Interviewer: The target is a nucleoid-associated protein from Actinomycetes, with this sequence: MTDPYAVPDMDELLAQVRKQTEEVQRIQRTVEAMEIKAHSRQNEVTVTLRGDGRFTSIDIDPRAIREYDARNLSEIVLEAVNAGLQKLAEASSAKFAPVIAAAKDV

The starting binder is this nanobody: QLQLVETGGGLVKPGGSLRLSCVVSGFSISFSIMAWVRQAPGKELEWVSSIVVINGQAYYEDSVKGRFTISTDNAKNTLYLQMSSLKPEDTAVYYCARYNVDTLKYDYWGQGTQVTVSS

Structure prediction before any mutation:
């Protein structure tokens, strides 16, 4: 039975800060545990990255190695990398979206 | 004691820029969802921007996207709002606040800093 109009003492304030810290950290850990796959527009290159932003693989179609010179292939790799980073941003945003949607209603 | 203190407001011409600062004491912003909320004269509070500080994800109200940037300096425990291309409709008192994910309410507010955009 807490009085909703009482000024919290320091122990209550610290407990609230810790609880919020743990919930934000919990959501962030779910983001970091994700695995994201993305690819270039023609599927020449596929990248895999974790939710913490660490890329774990780059798979290049052998036909792309035969077809493209190094400069063009590097651009295709960048396309896949940037697609992966975009997917990660979208997935991370989705994990926080309910909290942010509520925060917009001041 | 928990405290949020905004500074950096002032009078600026349309098209100008300002940087607001919010110095936080009593808790670390690193694990918080922090926000800027504004109130124009005679209007209700309006959410402007939020940041999930732990990962740096920023969110903006549609009318300020591309013009405002929220950021932090975690070593200084400080929240910023860089405002560019300011318009008269941006005139308001700007508050920094902490969003509580458990209660779904803003639980700590600064005193606000006045931004006036006027010829």
């Amino acid at each position: 039975m807490t009085d909703p109009y009482a000024v919290p003492d320091m122990d209550e304030l610290l407990a609230q800060v810790r609880k919020q810290t743990e919930e934000v950290q919990r959501i962030q850990r779910t983001v970091e545990a994700m695995e994201i796959k993305a690819h270039s527009r023609q599927n020449e290159v596929t990248v895999t990255l974790r939710g913490d932003g660490r890329f774990t693989s780059i798979d290049i179609d052998p036909r792309a190695i035969r077809e493209y010179d190094a400069r063009n292939l590097s651009e295709i790799v960048l396309e896949a990398v940037n697609a992966g980073l975009q997917k990660l941003a979208e997935a991370s945003s989705a994990k926080f979206a309910p909290v942010i949607a509520a925060a917009k209603d001041v | 004691q928990l405290q949020l203190v905004e500074t950096g407001g002032g009078l600026v011409k349309p098209g100008g820029s300002l940087r607001l600062s919010c110095v936080v004491s009593g808790f670390s912003i690193s694990f918080s969802i922090m926000a800027w909320v504004r109130q124009a004269p005679g209007k209700e509070l309006e959410w402007v921007s939020s940041i999930v500080v732990i990962n740096g994800q920023a969110y903006y109200e549609d009318s300020v996207k591309g013009r405002f940037t929220i950021s932090t300096d975690n070593a200084k425990n400080t929240l910023y709002l860089q405002m560019s291309s300011l318009k008269p409709e941006d005139t308001a008192v700007y508050y920094c606040a902490r969003y509580n994910v458990d209660t779904l309410k803003y639980d700590y507010w600064g005193q606000g800093t006045q931004v006036t955009v006027s010829s």

Designer: Every structure and outcome here is a computed picture of the interface, and none is a laboratory measurement.

Interviewer: What does Phe31Ser+Asn55Tyr do to the binder?

Designer: It is predicted to weaken binding. In the parent, Phe31 in CDR1 lies against target Thr21 and Gln25, while Asn55 in CDR2 hydrogen-bonds to target Gln28. The mutant cannot be placed reliably, so its contacts are unknown and neither mutation can be singled out.

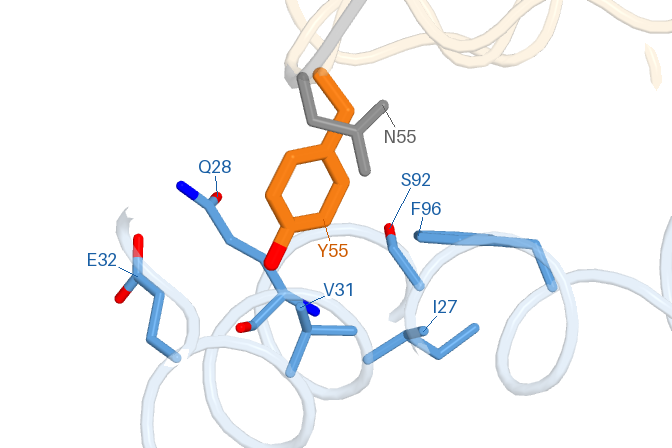
Binder Asn55Tyr, with the old side chain gray, the new one orange, and target residues including Gln28, Ser92 and Phe96 blue. Throughout, dashed lines are the polar contacts of just the one model drawn; some don't hold up in repeat predictions, and the text doesn't count them.

Interviewer: How about Ser32Asp+Tyr106Trp?

Designer: Predicted binding is much weaker. Ser32 in CDR1 only grazes target Gln20, but Tyr106 in CDR3 hydrogen-bonds to the backbone of target Ala103 and rests against both Ala103 and Val106. Tryptophan lacks that hydroxyl, which may matter, though no dependable complex emerges and the new charge could also contribute.

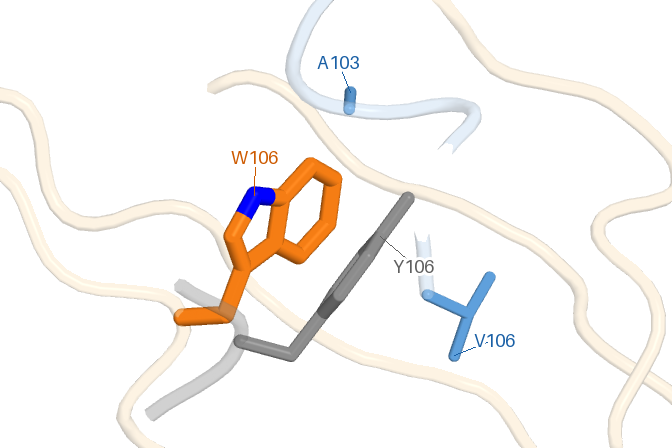
Binder Tyr106Trp, overlaid on the parent's pose, with target Ala103 and Val106.

Interviewer: And Tyr106Pro alone?

Designer: This is predicted to be very harmful, leaving no trustworthy binding geometry. Proline probably cannot replace tyrosine's contacts with target Ala103 and Val106, and its constrained backbone may also distort CDR3.

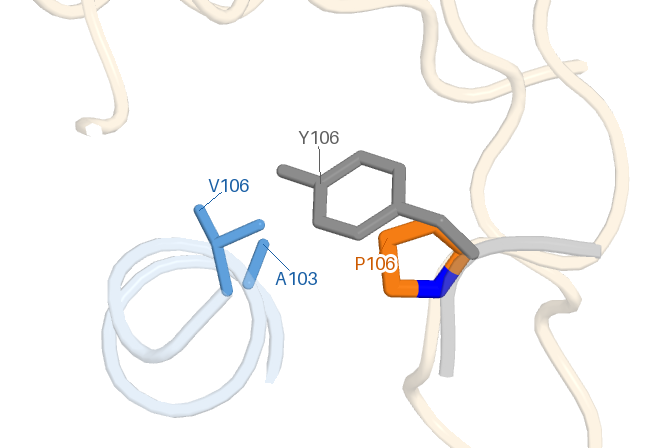
Binder Tyr106Pro, overlaid on the parent's pose, with target Ala103 and Val106.

Interviewer: What happens with Ile33Val+Gln57Ile?

Designer: Predicted binding hardly changes, so the parent stays. Shortening CDR1 residue 33 loses its contact with target Val99. In CDR2, Ile57 gives up a hydrogen bond to target Ser92 but lies against Ser92 and Ser93. Binder Tyr59 and Asp102 gain bonds to the target backbone at Ser93 and Gln20, respectively, which may compensate.

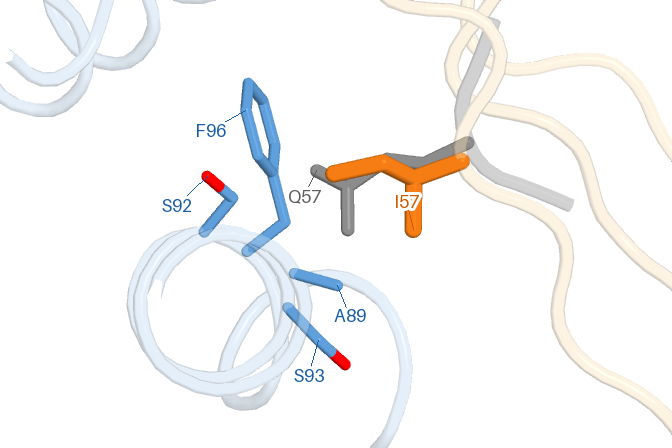
Binder Gln57Ile beside target Ala89, Ser92, Ser93 and Phe96.

Interviewer: What about Ser32Leu+Tyr59Met?

Designer: The pair is predicted to be harmless, with no gain to keep. Leu32 makes fuller contact with target Gln20 than serine does, and Met59 in CDR2 meets target Ile100 as tyrosine does. That suggests a flexible nonpolar chain can stand in for the ring there. Elsewhere, contacts are both gained and lost.

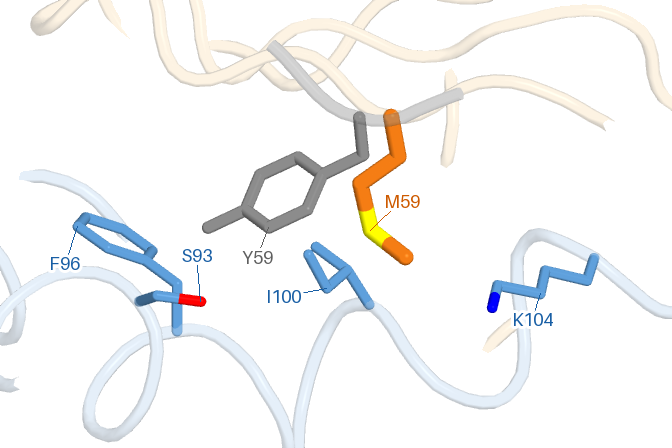
Binder Tyr59Met among target Ser93, Phe96, Ile100 and Lys104.

Interviewer: How does Asn55Lys+Asp102Ile compare?

Designer: It is predicted to bind about as well as the parent, which remains in place. Lys55 still touches target Gln28 but loses the hydrogen bond, so that bond seems dispensable. In CDR3, Ile102 keeps aspartate's contact with target Lys19 and adds Glu23, plausibly along the carbon stems of those charged side chains.

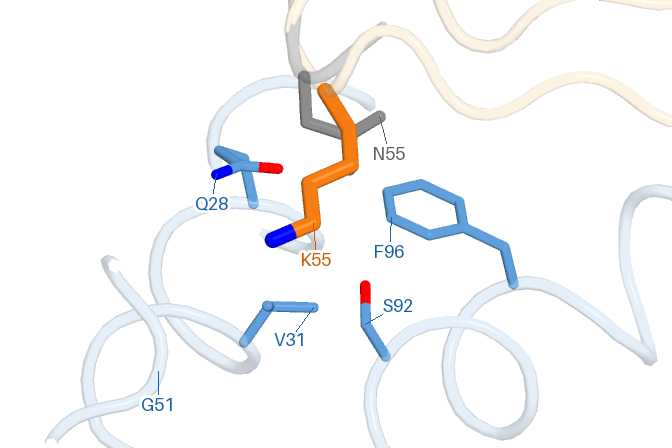
Binder Asn55Lys with target Gln28, Val31, Ser92 and Phe96.

Interviewer: And Gln57Thr by itself?

Designer: The predicted effect is neutral, and it is not carried forward. The shorter threonine leaves target Ser92, losing the hydrogen bond, and settles against Ser93. Binder Tyr59 and Asp102 again pick up bonds to the target backbone, so this region appears to allow several comparable arrangements.

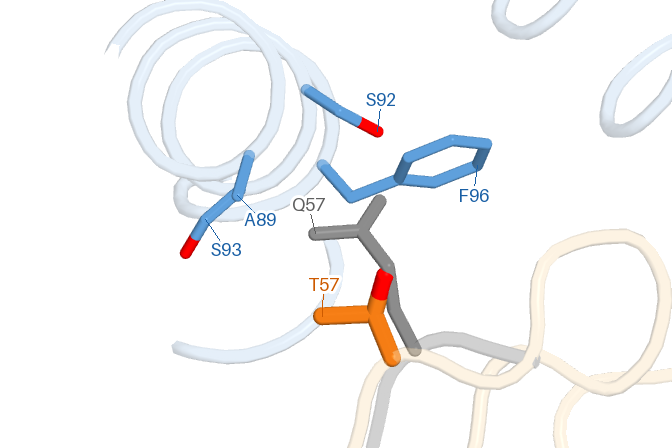
Binder Gln57Thr near target Ala89, Ser92, Ser93 and Phe96.

Interviewer: What comes of Tyr99Trp+Tyr106Trp?

Designer: Together they are predicted to weaken binding greatly. The parent's Tyr99, in CDR3, makes a backbone hydrogen bond to target Gln20 and covers target Val99, Ala102 and Ala103, next to the patch under binder Tyr106. Two larger rings may crowd this stretch of helix, but the mutant gives no credible placement to check.

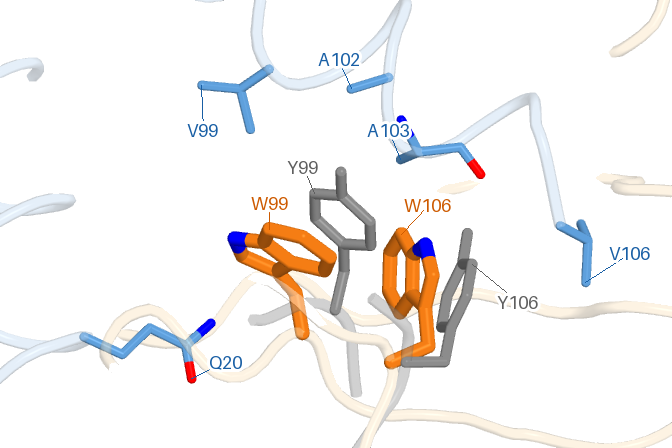
Binder Tyr99Trp+Tyr106Trp, overlaid on the parent's pose, with target Gln20, Val99, Ala102, Ala103 and Val106.

Interviewer: And Asp102Glu+Tyr106Leu?

Designer: That mutant is predicted to bind more weakly, and its position on the target is uncertain. Glutamate keeps the charge of the residue beside target Lys19, whereas leucine removes the ring and hydroxyl that meet target Ala103. Every mutant replacing binder Tyr106 has fared worse, so I suspect that change, although only proline appears alone.

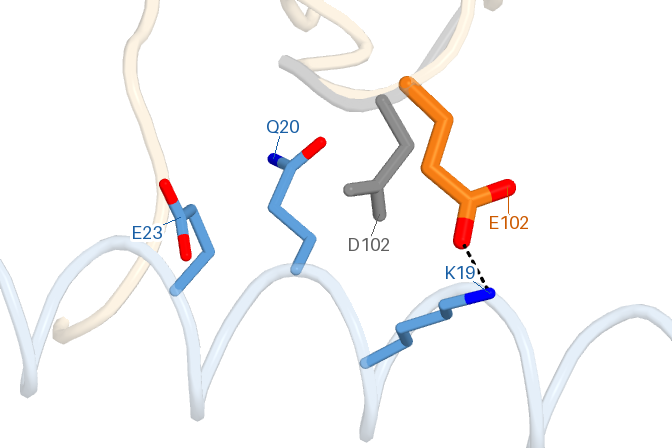
Binder Asp102Glu beside target Lys19, Gln20 and Glu23.

Interviewer: What does Asn55Phe+Arg98Tyr do?

Designer: It is predicted to be harmful. It replaces two hydrogen-bonding residues: Asn55, paired with target Gln28, and CDR3's Arg98, paired with target Gln20. With no reliable complex, the cause stays open. Both mutants with an aromatic ring at binder position 55 lose ground while the lysine mutant holds, hinting that rings fit poorly there.

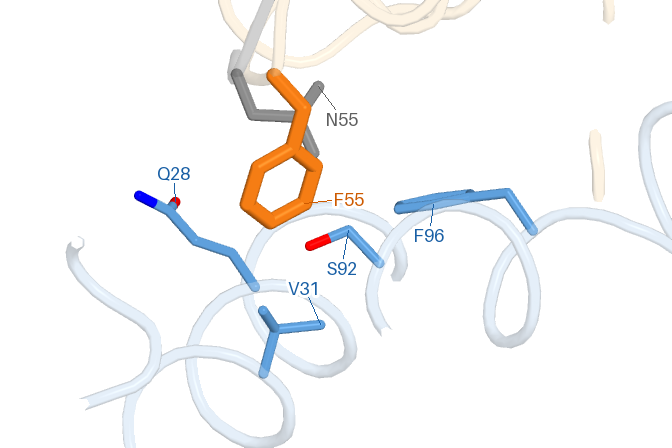
Binder Asn55Phe with target Gln28, Val31, Ser92 and Phe96.

Interviewer: How about Phe31Gly?

Designer: It is predicted to strengthen binding, and this mutant becomes the parent. The ring's packing against target Thr21 and Gln25 disappears, and glycine merely brushes target Gln20, Thr21 and Val24. Binder Val101 gains a backbone hydrogen bond to target Gln20, though some other packing is lost. The contacts do not fully explain the gain; perhaps removing the side chain lets the loops settle differently. It also suggests that losing the ring is not, by itself, the trouble with Phe31Ser+Asn55Tyr.

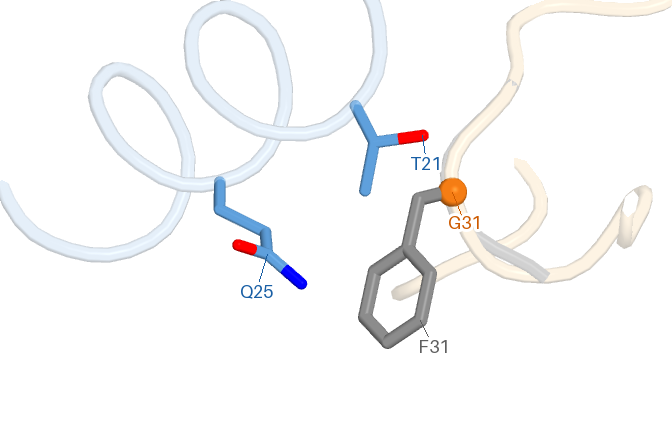
Binder Phe31Gly beside target Thr21 and Gln25.

Interviewer: On that parent, what does Arg98Trp+Tyr99Phe do?

Designer: The pair is predicted to be helpful, and both are carried forward. In this parent, Arg98 lies against target Val17 and Gln20, and tryptophan's broad face extends that coverage to Gln16. Phe99 keeps the packing against target Val99, Ala102 and Ala103 but loses tyrosine's bond to the Ala103 backbone. Binder Asp107 gains a hydrogen bond to target Gln16, and a close approach of like charges, binder Asp102 and target Glu23, disappears. Wider packing and less repulsion could explain the gain, but the credit belongs to the pair.

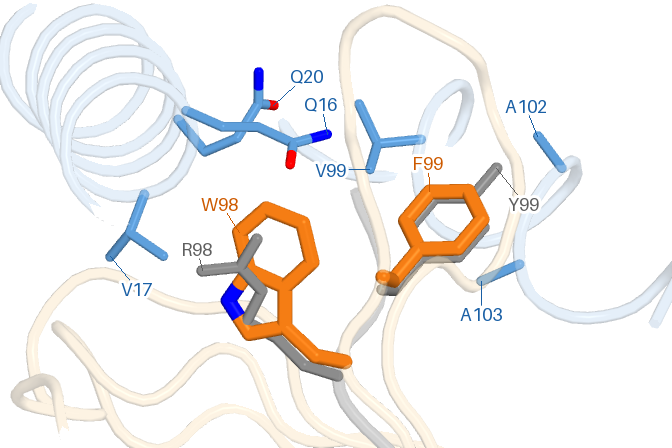
Binder Arg98Trp+Tyr99Phe with target Gln16, Val17, Gln20, Val99, Ala102 and Ala103.

Interviewer: What about Ser50Gly+Asp107Asn?

Designer: Binding is predicted to stay about level, so the parent is unchanged. Ser50 in CDR2 only skims target Ile100 and Ala103, and glycine makes no lasting contact. In CDR3, Asn107 loses aspartate's hydrogen bond to target Gln16. That bond seems to add little, as is common when water can satisfy the same groups.

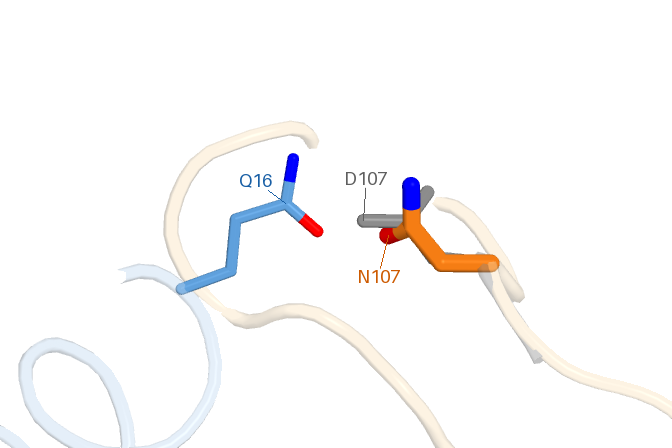
Binder Asp107Asn next to target Gln16.

Interviewer: And Tyr108Ile?

Designer: It is predicted to be harmless but no better, and is not kept. At this CDR3 position, isoleucine preserves the contact with target Leu13 and drops the hydrogen bond to target Gln16. Binder Asp107 loses its bond to that glutamine too, while framework Leu2 gains target Met10 and Leu14. Nonpolar contact may be enough here.

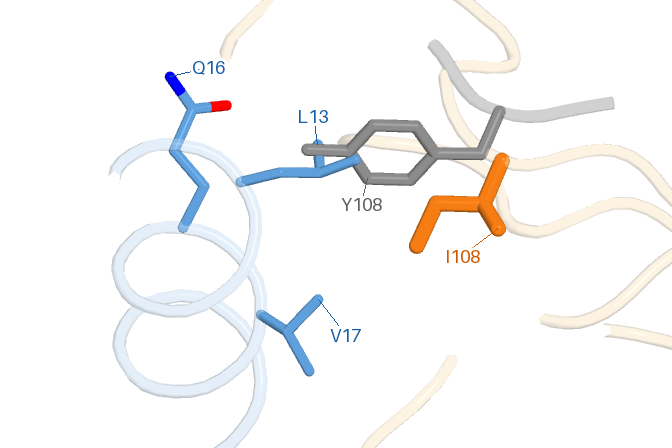
Binder Tyr108Ile with target Leu13, Gln16 and Val17.

Interviewer: How does Gln57Asn+Phe99Leu fare?

Designer: Predicted binding strengthens, making this the new parent. Asn57, one carbon shorter than glutamine, hydrogen-bonds to both the side chain and backbone of target Ser92. Leu99 retains only target Ala103 from phenylalanine's contacts. Meanwhile, binder Trp47 and Ser50 close onto target Ile100, and Tyr59 bonds to the backbone of target Ser93. The smaller residues may let this helix sit more snugly, though their separate effects are unknown.

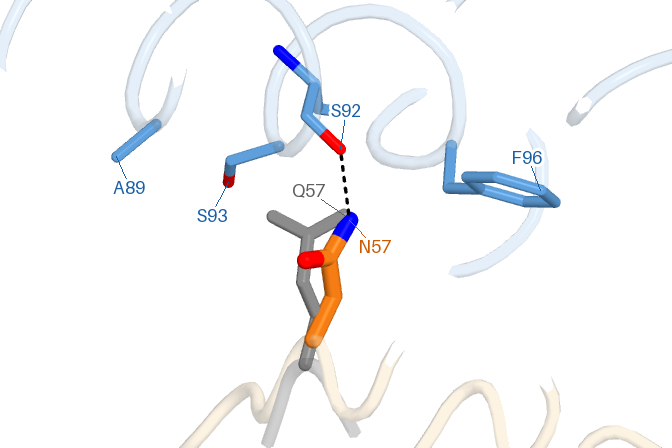
Binder Gln57Asn beside target Ala89, Ser92, Ser93 and Phe96.

Interviewer: What happens with Ser50Ile+Asn57Trp?

Designer: It is predicted to weaken binding, so the parent stays. Ile50 meets target Ala103 and Lys104 in place of Ile100. Trp57 rests against target Ser92 and Phe96 but makes neither of asparagine's hydrogen bonds. Binder Trp47 also loses target Ile100, and Tyr59 loses its hold on target Ser93's backbone and on Ala97. The added bulk may displace the helix, outweighing new packing by binder Val101.

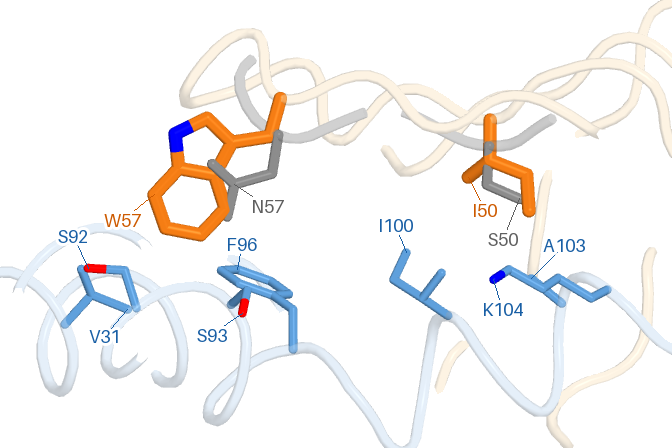
Binder Ser50Ile+Asn57Trp with target residues including Ser92, Phe96, Ile100, Ala103 and Lys104.

Interviewer: Which design comes out best overall?

Designer: The one carrying Phe31Gly+Gln57Asn+Arg98Trp+Tyr99Leu. It is predicted to bind far better than the start, with moderate confidence in the modelled interface. Its sequence is: QLQLVETGGGLVKPGGSLRLSCVVSGFSISGSIMAWVRQAPGKELEWVSSIVVINGNAYYEDSVKGRFTISTDNAKNTLYLQMSSLKPEDTAVYYCAWLNVDTLKYDYWGQGTQVTVSS

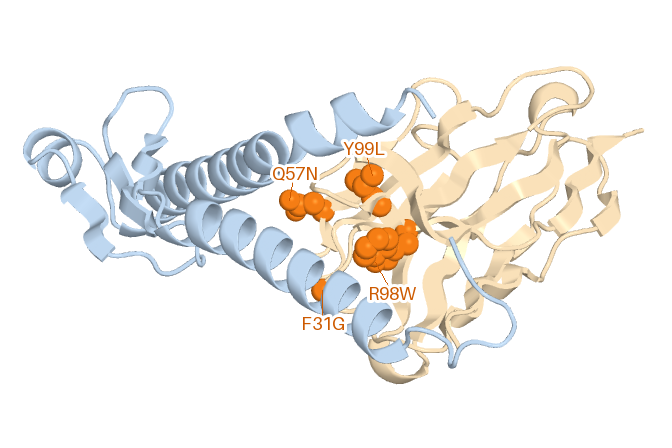
The whole final complex, with the target pale blue, the binder pale orange, and side chains that differ from the start as orange spheres.

Interviewer: So what does this target want from a binder?

Designer: The predictions favor nonpolar coverage of two helical stretches, supported by hydrogen bonds. On one, binder Trp98 spreads across target Gln16, Val17 and Gln20, while binder Leu2 and Tyr108 cover target Leu13. Binder Val101 and Asp102 bond to target Gln20, and Asp102 forms a salt bridge with target Lys19, though a mutant lacking that charge holds level on the starting parent. Glycine is favored over phenylalanine at binder position 31.

On the other stretch, they favor keeping binder Tyr106, whose ring and hydroxyl suit target Ala103 and the loop residue Val106. Framework Val37, Leu45 and Trp109 also surround that valine. Binder Trp47, Ser50 and Tyr59 gather around target Ile100, and the short, polar Asn57 at target Ser92 is favored together with binder Leu99.

The predictions argue against replacing binder Tyr106 and, less certainly because those mutations come in pairs, against rings at position 55 or added bulk at both 50 and 57. Hydrogen bonds to target Gln16 and Gln28 look expendable, so the favored design rests on side chains sized to fit the helices.